# Side-chain replacements in a nanobody designed against CopZ

The target was the copper chaperone CopZ from Bacteroidota, represented by a sequence that may be a single domain of the protein. The modelled site consisted largely of strand residues, together with the N-terminus, the end of a helix and neighbouring loops.

Target sequence: MEVLVFKTSVQNKNNVQSVSAALDALTGVLKWNFDLQDADNILRVVANDVSPRKVELTLHYAGFTCEELPD

Starting nanobody (VHH): EVQLVESGGRLVRTGGSLRLSCAASGFTFSDAVMGWFRQAPGKEREVVAAISSSGGRTWHADFVKGRFTISRDNAKNTVYLQMNSLKPEDTAVYYCAAVGDGSSGSGGFEEYWGQGTQVTVSS

The predicted pose of the binder on its target:
């Protein structure tokens, strides 16, 4: 059970809503939130056996940038 | 004080069944992802199963899929692991873990661990 952290171009509640179903559909994703007060619009994901690349692709298909942050 | 207290670990025969429980206190249980981990002697701790805060989503490692089932009861602040068709390879200390929102409201997650319960599966 790991926490993955990404910077994103998701900026508001409408953007979050547009990606929520796709994030929930990822096998192994159990919890996520966005911190939109952070200048990097942080996405945090609690997951098991999920490639960070799969999260990045999910947001890219929805029209947003997404890049995993190092520890 | 956050506490996660595992119970139910014991000696069982190969093919037997066992139910582990983890009682939680000191944090908002209904907001937390719960998980079971195990560690055999000389091996790294590995995730066995996890469950979302509502219980609507579960994940099980491939090596236990079809044999173990995670569940939770938010009214009792308790997470369970039903273990069926046990094998000697399942012998380990089983740990309960939680990842919650924390009390500070900072957007970060907080991680908590129990002290473990021993499961031993004999031939």
């Amino acid at each position: 059970m790991e926490v993955l952290v990404f910077k994103t171009s998701v900026q508001n509640k409408n953007n979050v809503q547009s990606v929520s179903a796709a994030l929930d559909a990822l096998t192994g994703v159990l919890k996520w939130n966005f911190d939109l007060q952070d200048a990097d619009n942080i996405l945090r994901v609690v997951a098991n056996d999920v490639s960070p690349r799969k999260v990045e692709l999910t947001l890219h298909y929805a029209g947003f940038t997404c890049e995993e942050l190092p520890d | 004080e956050v506490q996660l207290v595992e119970s139910g670990g014991r000696l069982v025969r190969t093919g037997g069944s066992l139910r582990l429980s983890c009682a939680a206190s000191g944090f908002t249980f209904s907001d937390a992802v719960m998980g079971w981990f195990r560690q055999a002697p000389g091996k790294e701790r590995e995730v066995v199963a996890a469950i979302s805060s509502s219980g609507g989503r579960t994940w099980h490692a491939d090596f236990v899929k079809g044999r173990f089932t995670i569940s939770r009861d938010n009214a009792k602040n308790t997470v369970y692991l039903q273990m069926n068709s046990l094998k000697p390879e399942d012998t380990a200390v089983y740990y309960c873990a939680a990842v919650g929102d924390g009390s500070s409201g900072s957007g970060g997650f907080e991680e908590y661990w129990g002290q473990g319960t021993q499961v031993t599966v004999s031939s």

None of these binders was made or assayed, and all structures and effects on binding are predictions. Residues are numbered sequentially along each chain, without an antibody scheme.

In the starting model, nanobody residues V33, F37, V99 and F109 together covered target M1, V3, L30 and V46, while D31, D101 and G107 made polar contacts among target K31, N33 and R44. From CDR2, R57 and W59 reached the helix end and the loops. Each variant was compared with the baseline, meaning the best design up to that point.

## Variant 1: V99T

V99T, in CDR3, made predicted binding much weaker. The valine had rested against target M1 and V46, whereas the variant could not be placed reliably on CopZ. Threonine is about the size of valine, so the likely cost was burying a hydroxyl group among nonpolar side chains.

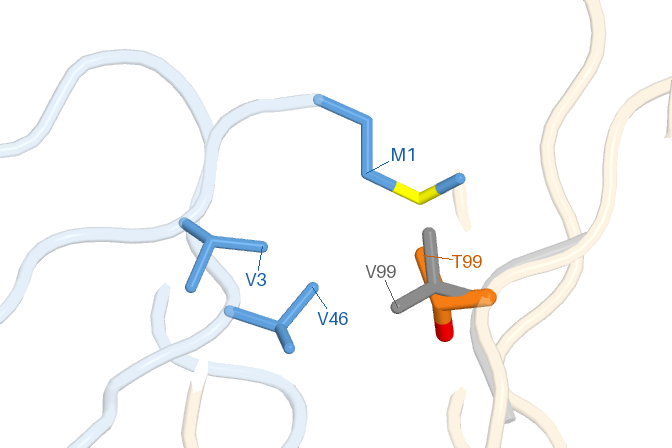
V99T laid onto the baseline pose, with the old side chain in gray, the new one in orange and target M1, V3 and V46 in blue. In every panel, a dashed line is a polar contact in that particular model; some don't hold up in repeat predictions, and the text doesn't count them.

## Variant 2: W59L

With W59L in CDR2, predicted binding was reduced. Tryptophan had lain against the target loop at N48 and D49, but leucine met G28 and L30 instead. These new contacts apparently did not compensate for the broad surface of the indole ring.

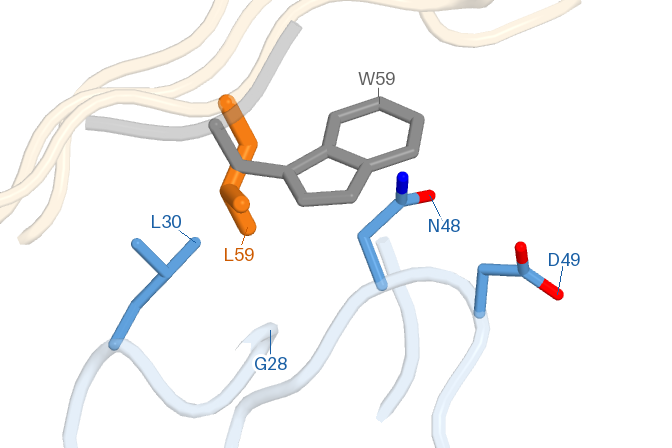
W59L with target G28, L30, N48 and D49.

## Variant 3: R57K

The CDR2 replacement R57K improved predicted binding and was carried forward. Like arginine, lysine hydrogen-bonded to the backbone of target D24, L26 and V29, and it also packed against V29 and L30. Backbone carbonyls near the end of a helix are good partners for a positive group, and the compact lysine tip may have fitted among them while bringing its aliphatic stem closer to the loop.

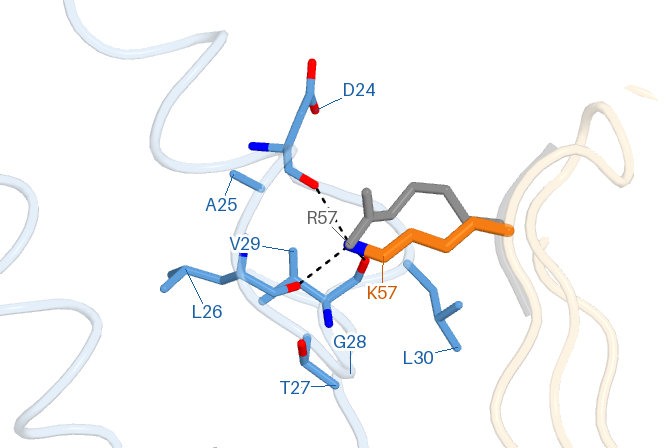
R57K beside the target segment from D24 to L30.

## Variant 4: G108E/F109L

Predicted binding was weaker for the CDR3 pair G108E/F109L. F109 had spanned target V3, K31, W32, N33, R44 and V46, of which leucine retained only V3, K31 and R44. Glutamate at 108, like the glycine before it, merely grazed target R44 and formed no salt bridge. The lost packing was a plausible cause, although this variant did not separate the two replacements.

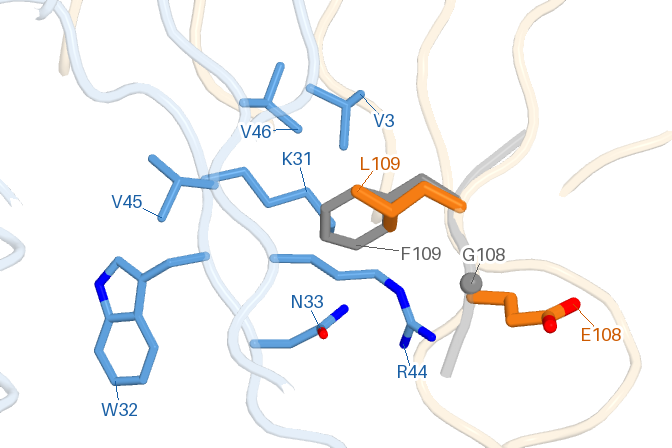
G108E/F109L with target V3, K31 to N33 and R44 to V46.

## Variant 5: G35V

G35V, in CDR1, reduced predicted binding. Valine packed against target M1, which the glycine had hardly reached, but nanobody V33 and F37 lost their own contacts with M1, and W59 lost target D49. The added bulk seems to have disturbed the existing fit around the methionine.

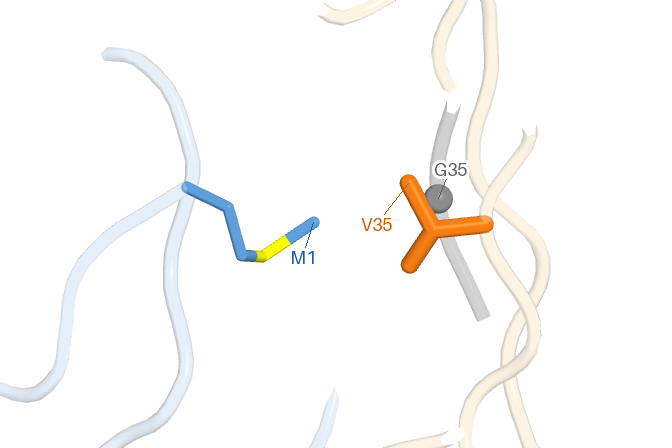
G35V next to target M1.

## Variant 6: G107T

G107T left predicted binding essentially unchanged and was not retained. This CDR3 glycine had made backbone hydrogen bonds to target N33 and R44. Threonine kept the backbone bond to N33, hydrogen-bonded to D35 and R44, and packed against D35. Polar groups must give up water to pair with one another, which may explain why the added contacts brought no net gain.

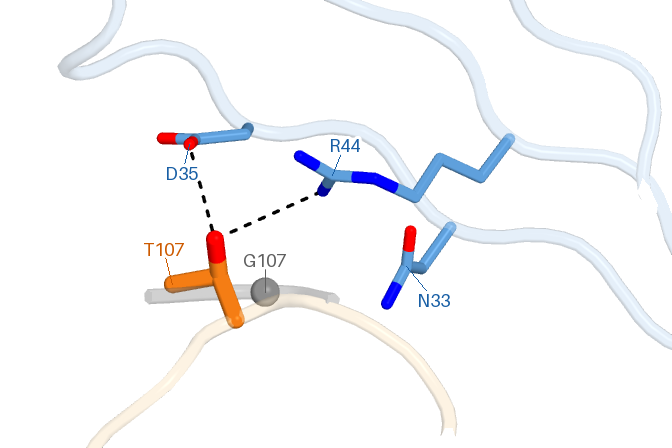
G107T with target N33, D35 and R44.

## Variant 7: E111R

Predicted binding was stronger after E111R, which joined R57K in the baseline. The CDR3 glutamate had made no persistent contact with CopZ, whereas arginine hydrogen-bonded to the backbone of target M1. Nanobody A50 also came to pack against M1. A long hydrogen-bond donor may therefore have helped to seat the target's N-terminal residue against the nanobody.

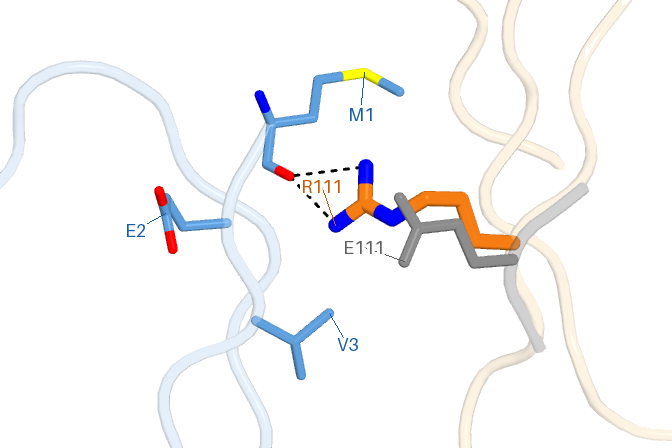
E111R with target M1, E2 and V3.

## Variant 8: G107T

On the updated baseline, G107T produced no appreciable change in predicted binding. Threonine again added a hydrogen bond and packing at target D35 while staying bonded to N33 and R44. The arginine at nanobody position 111 did not appear to alter the value of these contacts, and glycine was kept.

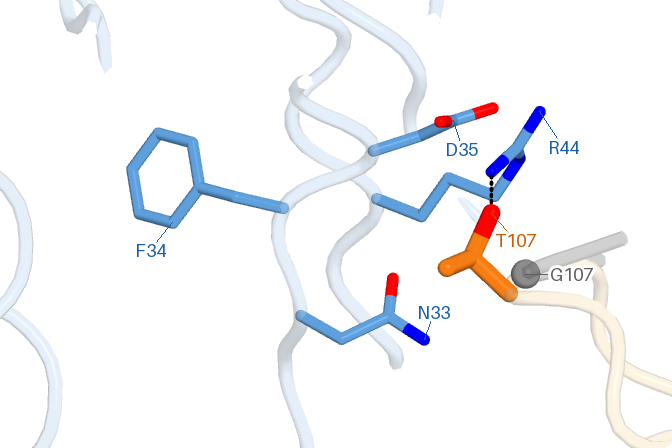
G107T near target N33, F34, D35 and R44.

## Variant 9: F109I

F109I greatly reduced predicted binding. Isoleucine still met target V3, R44 and V46, but no longer reached K31, W32 or N33, and nanobody G107 lost its backbone hydrogen bond to N33. The flat phenyl ring probably bridged the two target strands and supported the adjacent part of CDR3 in a way that a shorter, β-branched side chain could not.

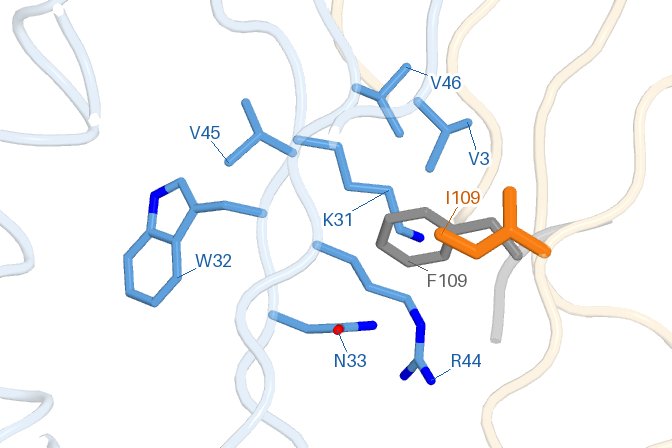
F109I with target V3, K31 to N33 and R44 to V46.

## Variant 10: K57A

Shortening the CDR2 lysine through K57A gave weaker predicted binding. The hydrogen bonds to the backbone of target D24, L26 and V29 disappeared, and the packing against V29 and L30 dwindled to a marginal touch on L30. This suggested that the position needed the reach and the donor group shared by lysine and arginine.

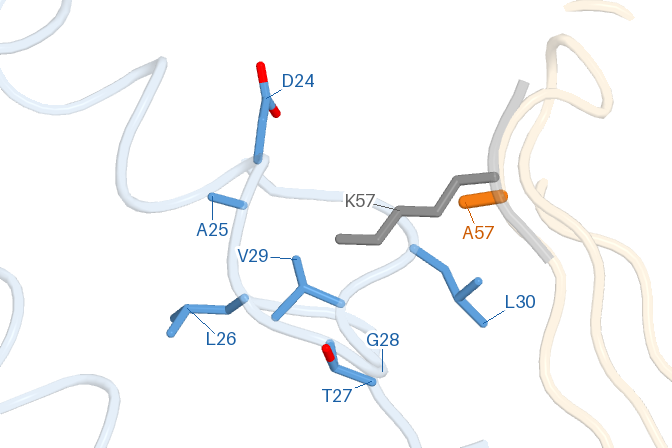
K57A beside target residues D24 to L30.

## Variant 11: M34W

Predicted binding was much weaker with M34W in CDR1. Both the old and the new residue only brushed target M1, so the contacts did not explain the result. This position usually points into the core of a nanobody, where tryptophan might have distorted the support for neighbouring V33.

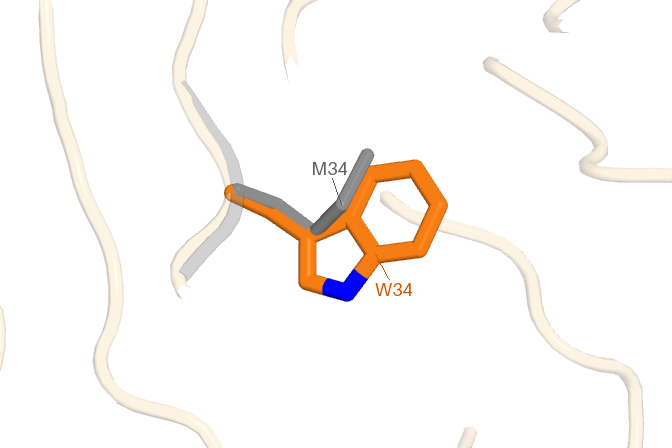
M34W, with no target residue near enough to be drawn.

## Variant 12: V33D

V33D caused a large reduction in predicted binding. The CDR1 valine had been nestled among target M1, L30, K31 and V46, and with aspartate no dependable model of the complex emerged. Despite the nearby target lysine, a carboxylate was presumably too costly to bury in such nonpolar surroundings.

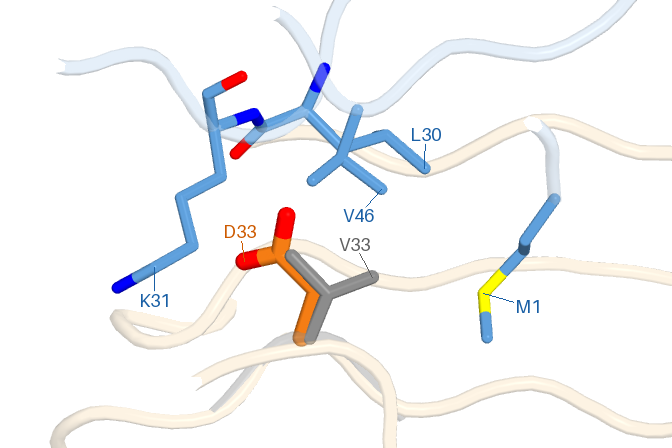
V33D superposed on the baseline pose, with target M1, L30, K31 and V46.

## Variant 13: F109L

On its own, F109L made predicted binding weaker. Leucine held on to target V3 but gave up K31, W32, N33, R44 and V46. Together with F109I, this implied that hydrophobicity was insufficient without the size and shape of the ring. It also showed that F109L could have accounted for the outcome of G108E/F109L. The contacts did not reveal why leucine was less damaging than isoleucine.

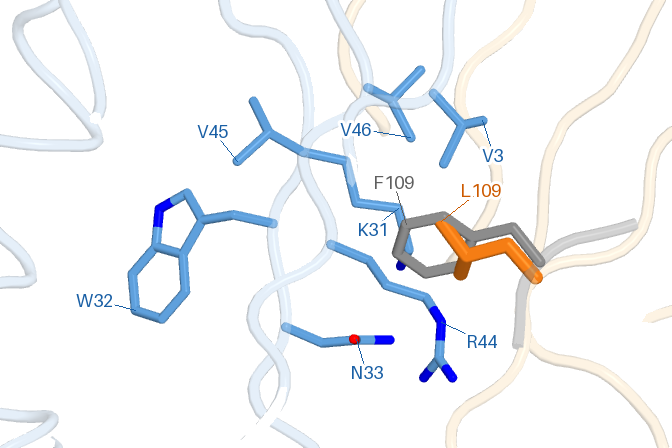
F109L with target V3, K31 to N33 and R44 to V46.

## Variant 14: A97V

Predicted binding stayed about the same with A97V, at the base of CDR3, and the baseline kept alanine. Valine packed against target M1, which alanine had scarcely touched, while nanobody A50 lost its contact with that residue. One nonpolar contact seems simply to have been traded for another.

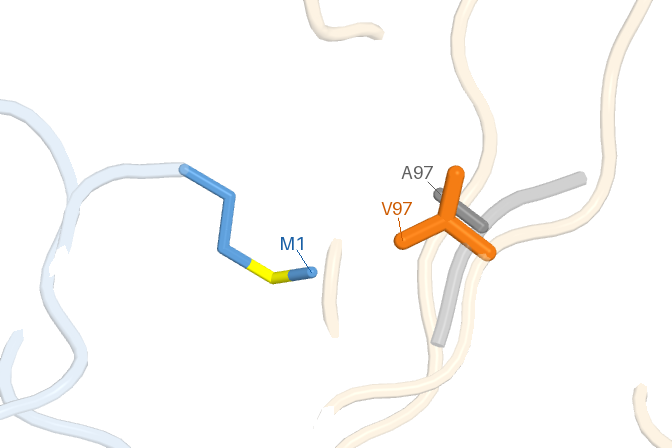
A97V next to target M1.

## Variant 15: S52N/G108R

S52N/G108R improved predicted binding, and both replacements entered the baseline. In CDR2, asparagine packed against target L30, which serine had only skimmed, although nanobody K57 lost its packing with target V29. In CDR3, arginine lay against target R44, which glycine had hardly met, bringing two positive charges close together.

Guanidinium groups can stack despite their like charge, so the added packing may have outweighed the repulsion. Alternatively, the gain may have come from N52, since neither replacement was examined alone.

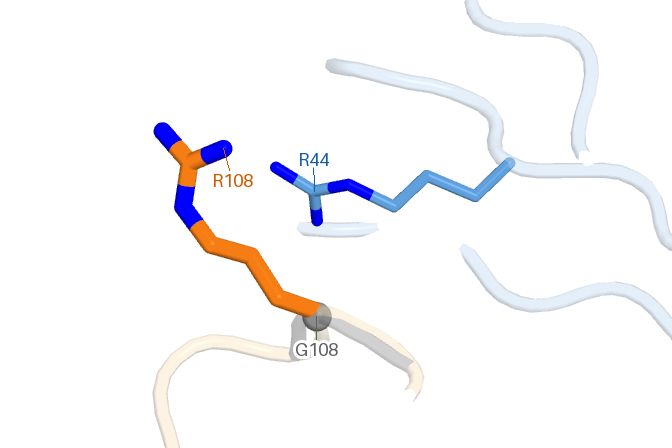
G108R beside target R44.

## Variant 16: F109L/R111M

For F109L/R111M, predicted binding was far weaker. Leucine retained only target V3 and K31 from the patch that phenylalanine had covered. Methionine packed against target M1 but lacked arginine's hydrogen bond to its backbone. Elsewhere in CDR3, D101 lost its salt bridge with target K31, and G107 its backbone bond to target R44. The drop exceeded that of F109L alone, suggesting an added cost from R111M, although the baselines differed.

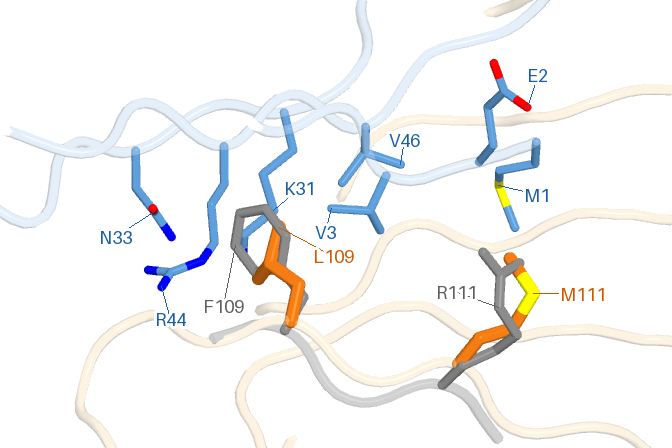
F109L/R111M with target M1 to V3, K31, N33, R44 and V46.

## Variant 17: G107T

Introduced next to nanobody R108, G107T left predicted binding effectively unchanged and was not adopted. Threonine gained the same contacts with target D35 as before and remained bonded to N33 and R44, while R108 ceased to pack against target R44. Across three baselines, threonine was thus tolerated without an evident advantage.

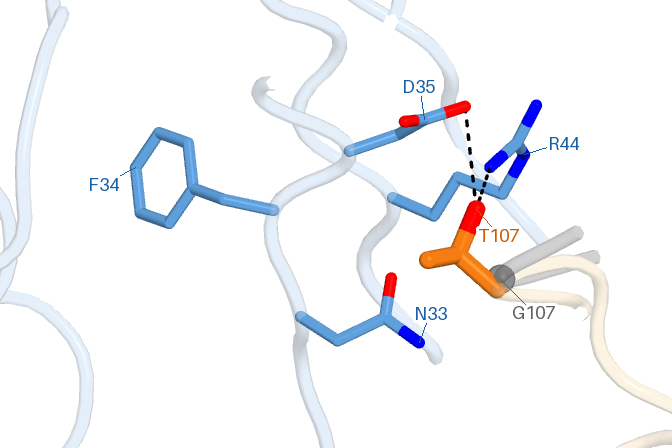
G107T with target N33 to D35 and R44.

## Variant 18: K57F/F109T

K57F/F109T sharply reduced predicted binding. The variant had no well-defined placement on CopZ, so its contacts could not be assigned. Phenylalanine could not have supplied lysine's hydrogen bonds to the backbone of target D24, L26 and V29, and threonine was probably too small and polar for the strand surface beneath nanobody F109. Both positions had been sensitive to single replacements, but their shares of this loss were unknown.

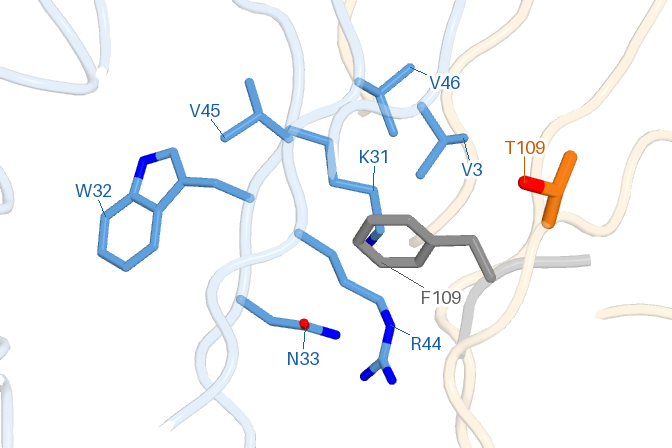
F109T laid onto the baseline pose, with target V3, K31 to N33 and R44 to V46.

## Variant 19: G107T/F109L

The combination G107T/F109L gave weaker predicted binding. Threonine preserved hydrogen bonds to target N33 and R44 and added packing against N33 and D35, but leucine reached only V3 and K31. Nanobody R108 also lost its close approach to target R44. The contacts gained at position 107 apparently could not make up for the missing ring.

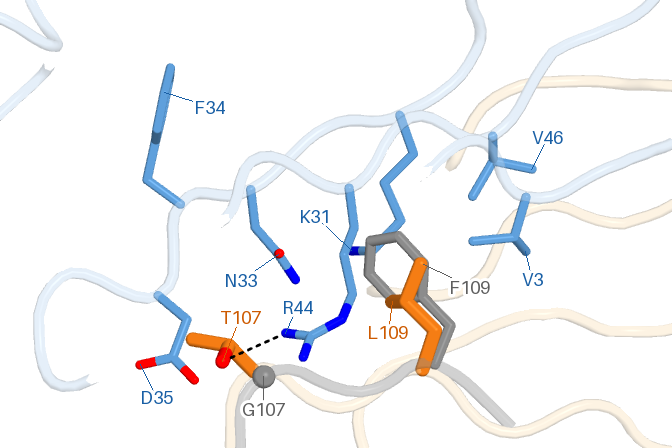
G107T/F109L with target V3, K31, N33 to D35, R44 and V46.

## The final design

The best design was variant 15, which carried S52N/R57K/G108R/E111R relative to the starting nanobody. Its predicted binding was much stronger than at the start, and its interface was modelled with confidence.

Final nanobody: EVQLVESGGRLVRTGGSLRLSCAASGFTFSDAVMGWFRQAPGKEREVVAAINSSGGKTWHADFVKGRFTISRDNAKNTVYLQMNSLKPEDTAVYYCAAVGDGSSGSGRFERYWGQGTQVTVSS

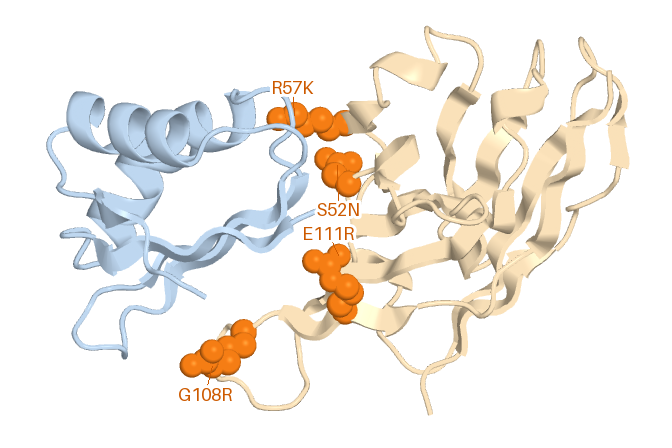
The whole final complex, with CopZ in pale blue, the nanobody in pale orange and the side chains that differ from the start as orange spheres.

## What the predictions favoured against CopZ

The predictions favoured a nonpolar centre over target M1, V3, L30 and V46. Valines at nanobody positions 33 and 99 suited this surface, and phenylalanine at 109, which extended across target K31 to N33 and R44, outperformed both leucine and isoleucine. Tryptophan at 59 was likewise preferred to leucine beside target N48 and D49.

Around that centre, the models favoured long, positively charged donors directed at the target backbone: lysine at 57 for the helix end and its loop, and arginine at 111 for M1. N52 and R108 were beneficial as a pair. Nanobody D31 and D101 engaged target K31 in the final model, but neither was varied.

The changes to avoid, according to these predictions, were polarity or charge at the central valines, loss of the aromatic rings at 59 and 109, removal of the donor at 57, and extra bulk at 34 or 35. New contacts from threonine at 107 or valine at 97 offered no clear benefit, so an added contact was best judged together with the contacts it displaced and the water it was likely to exclude.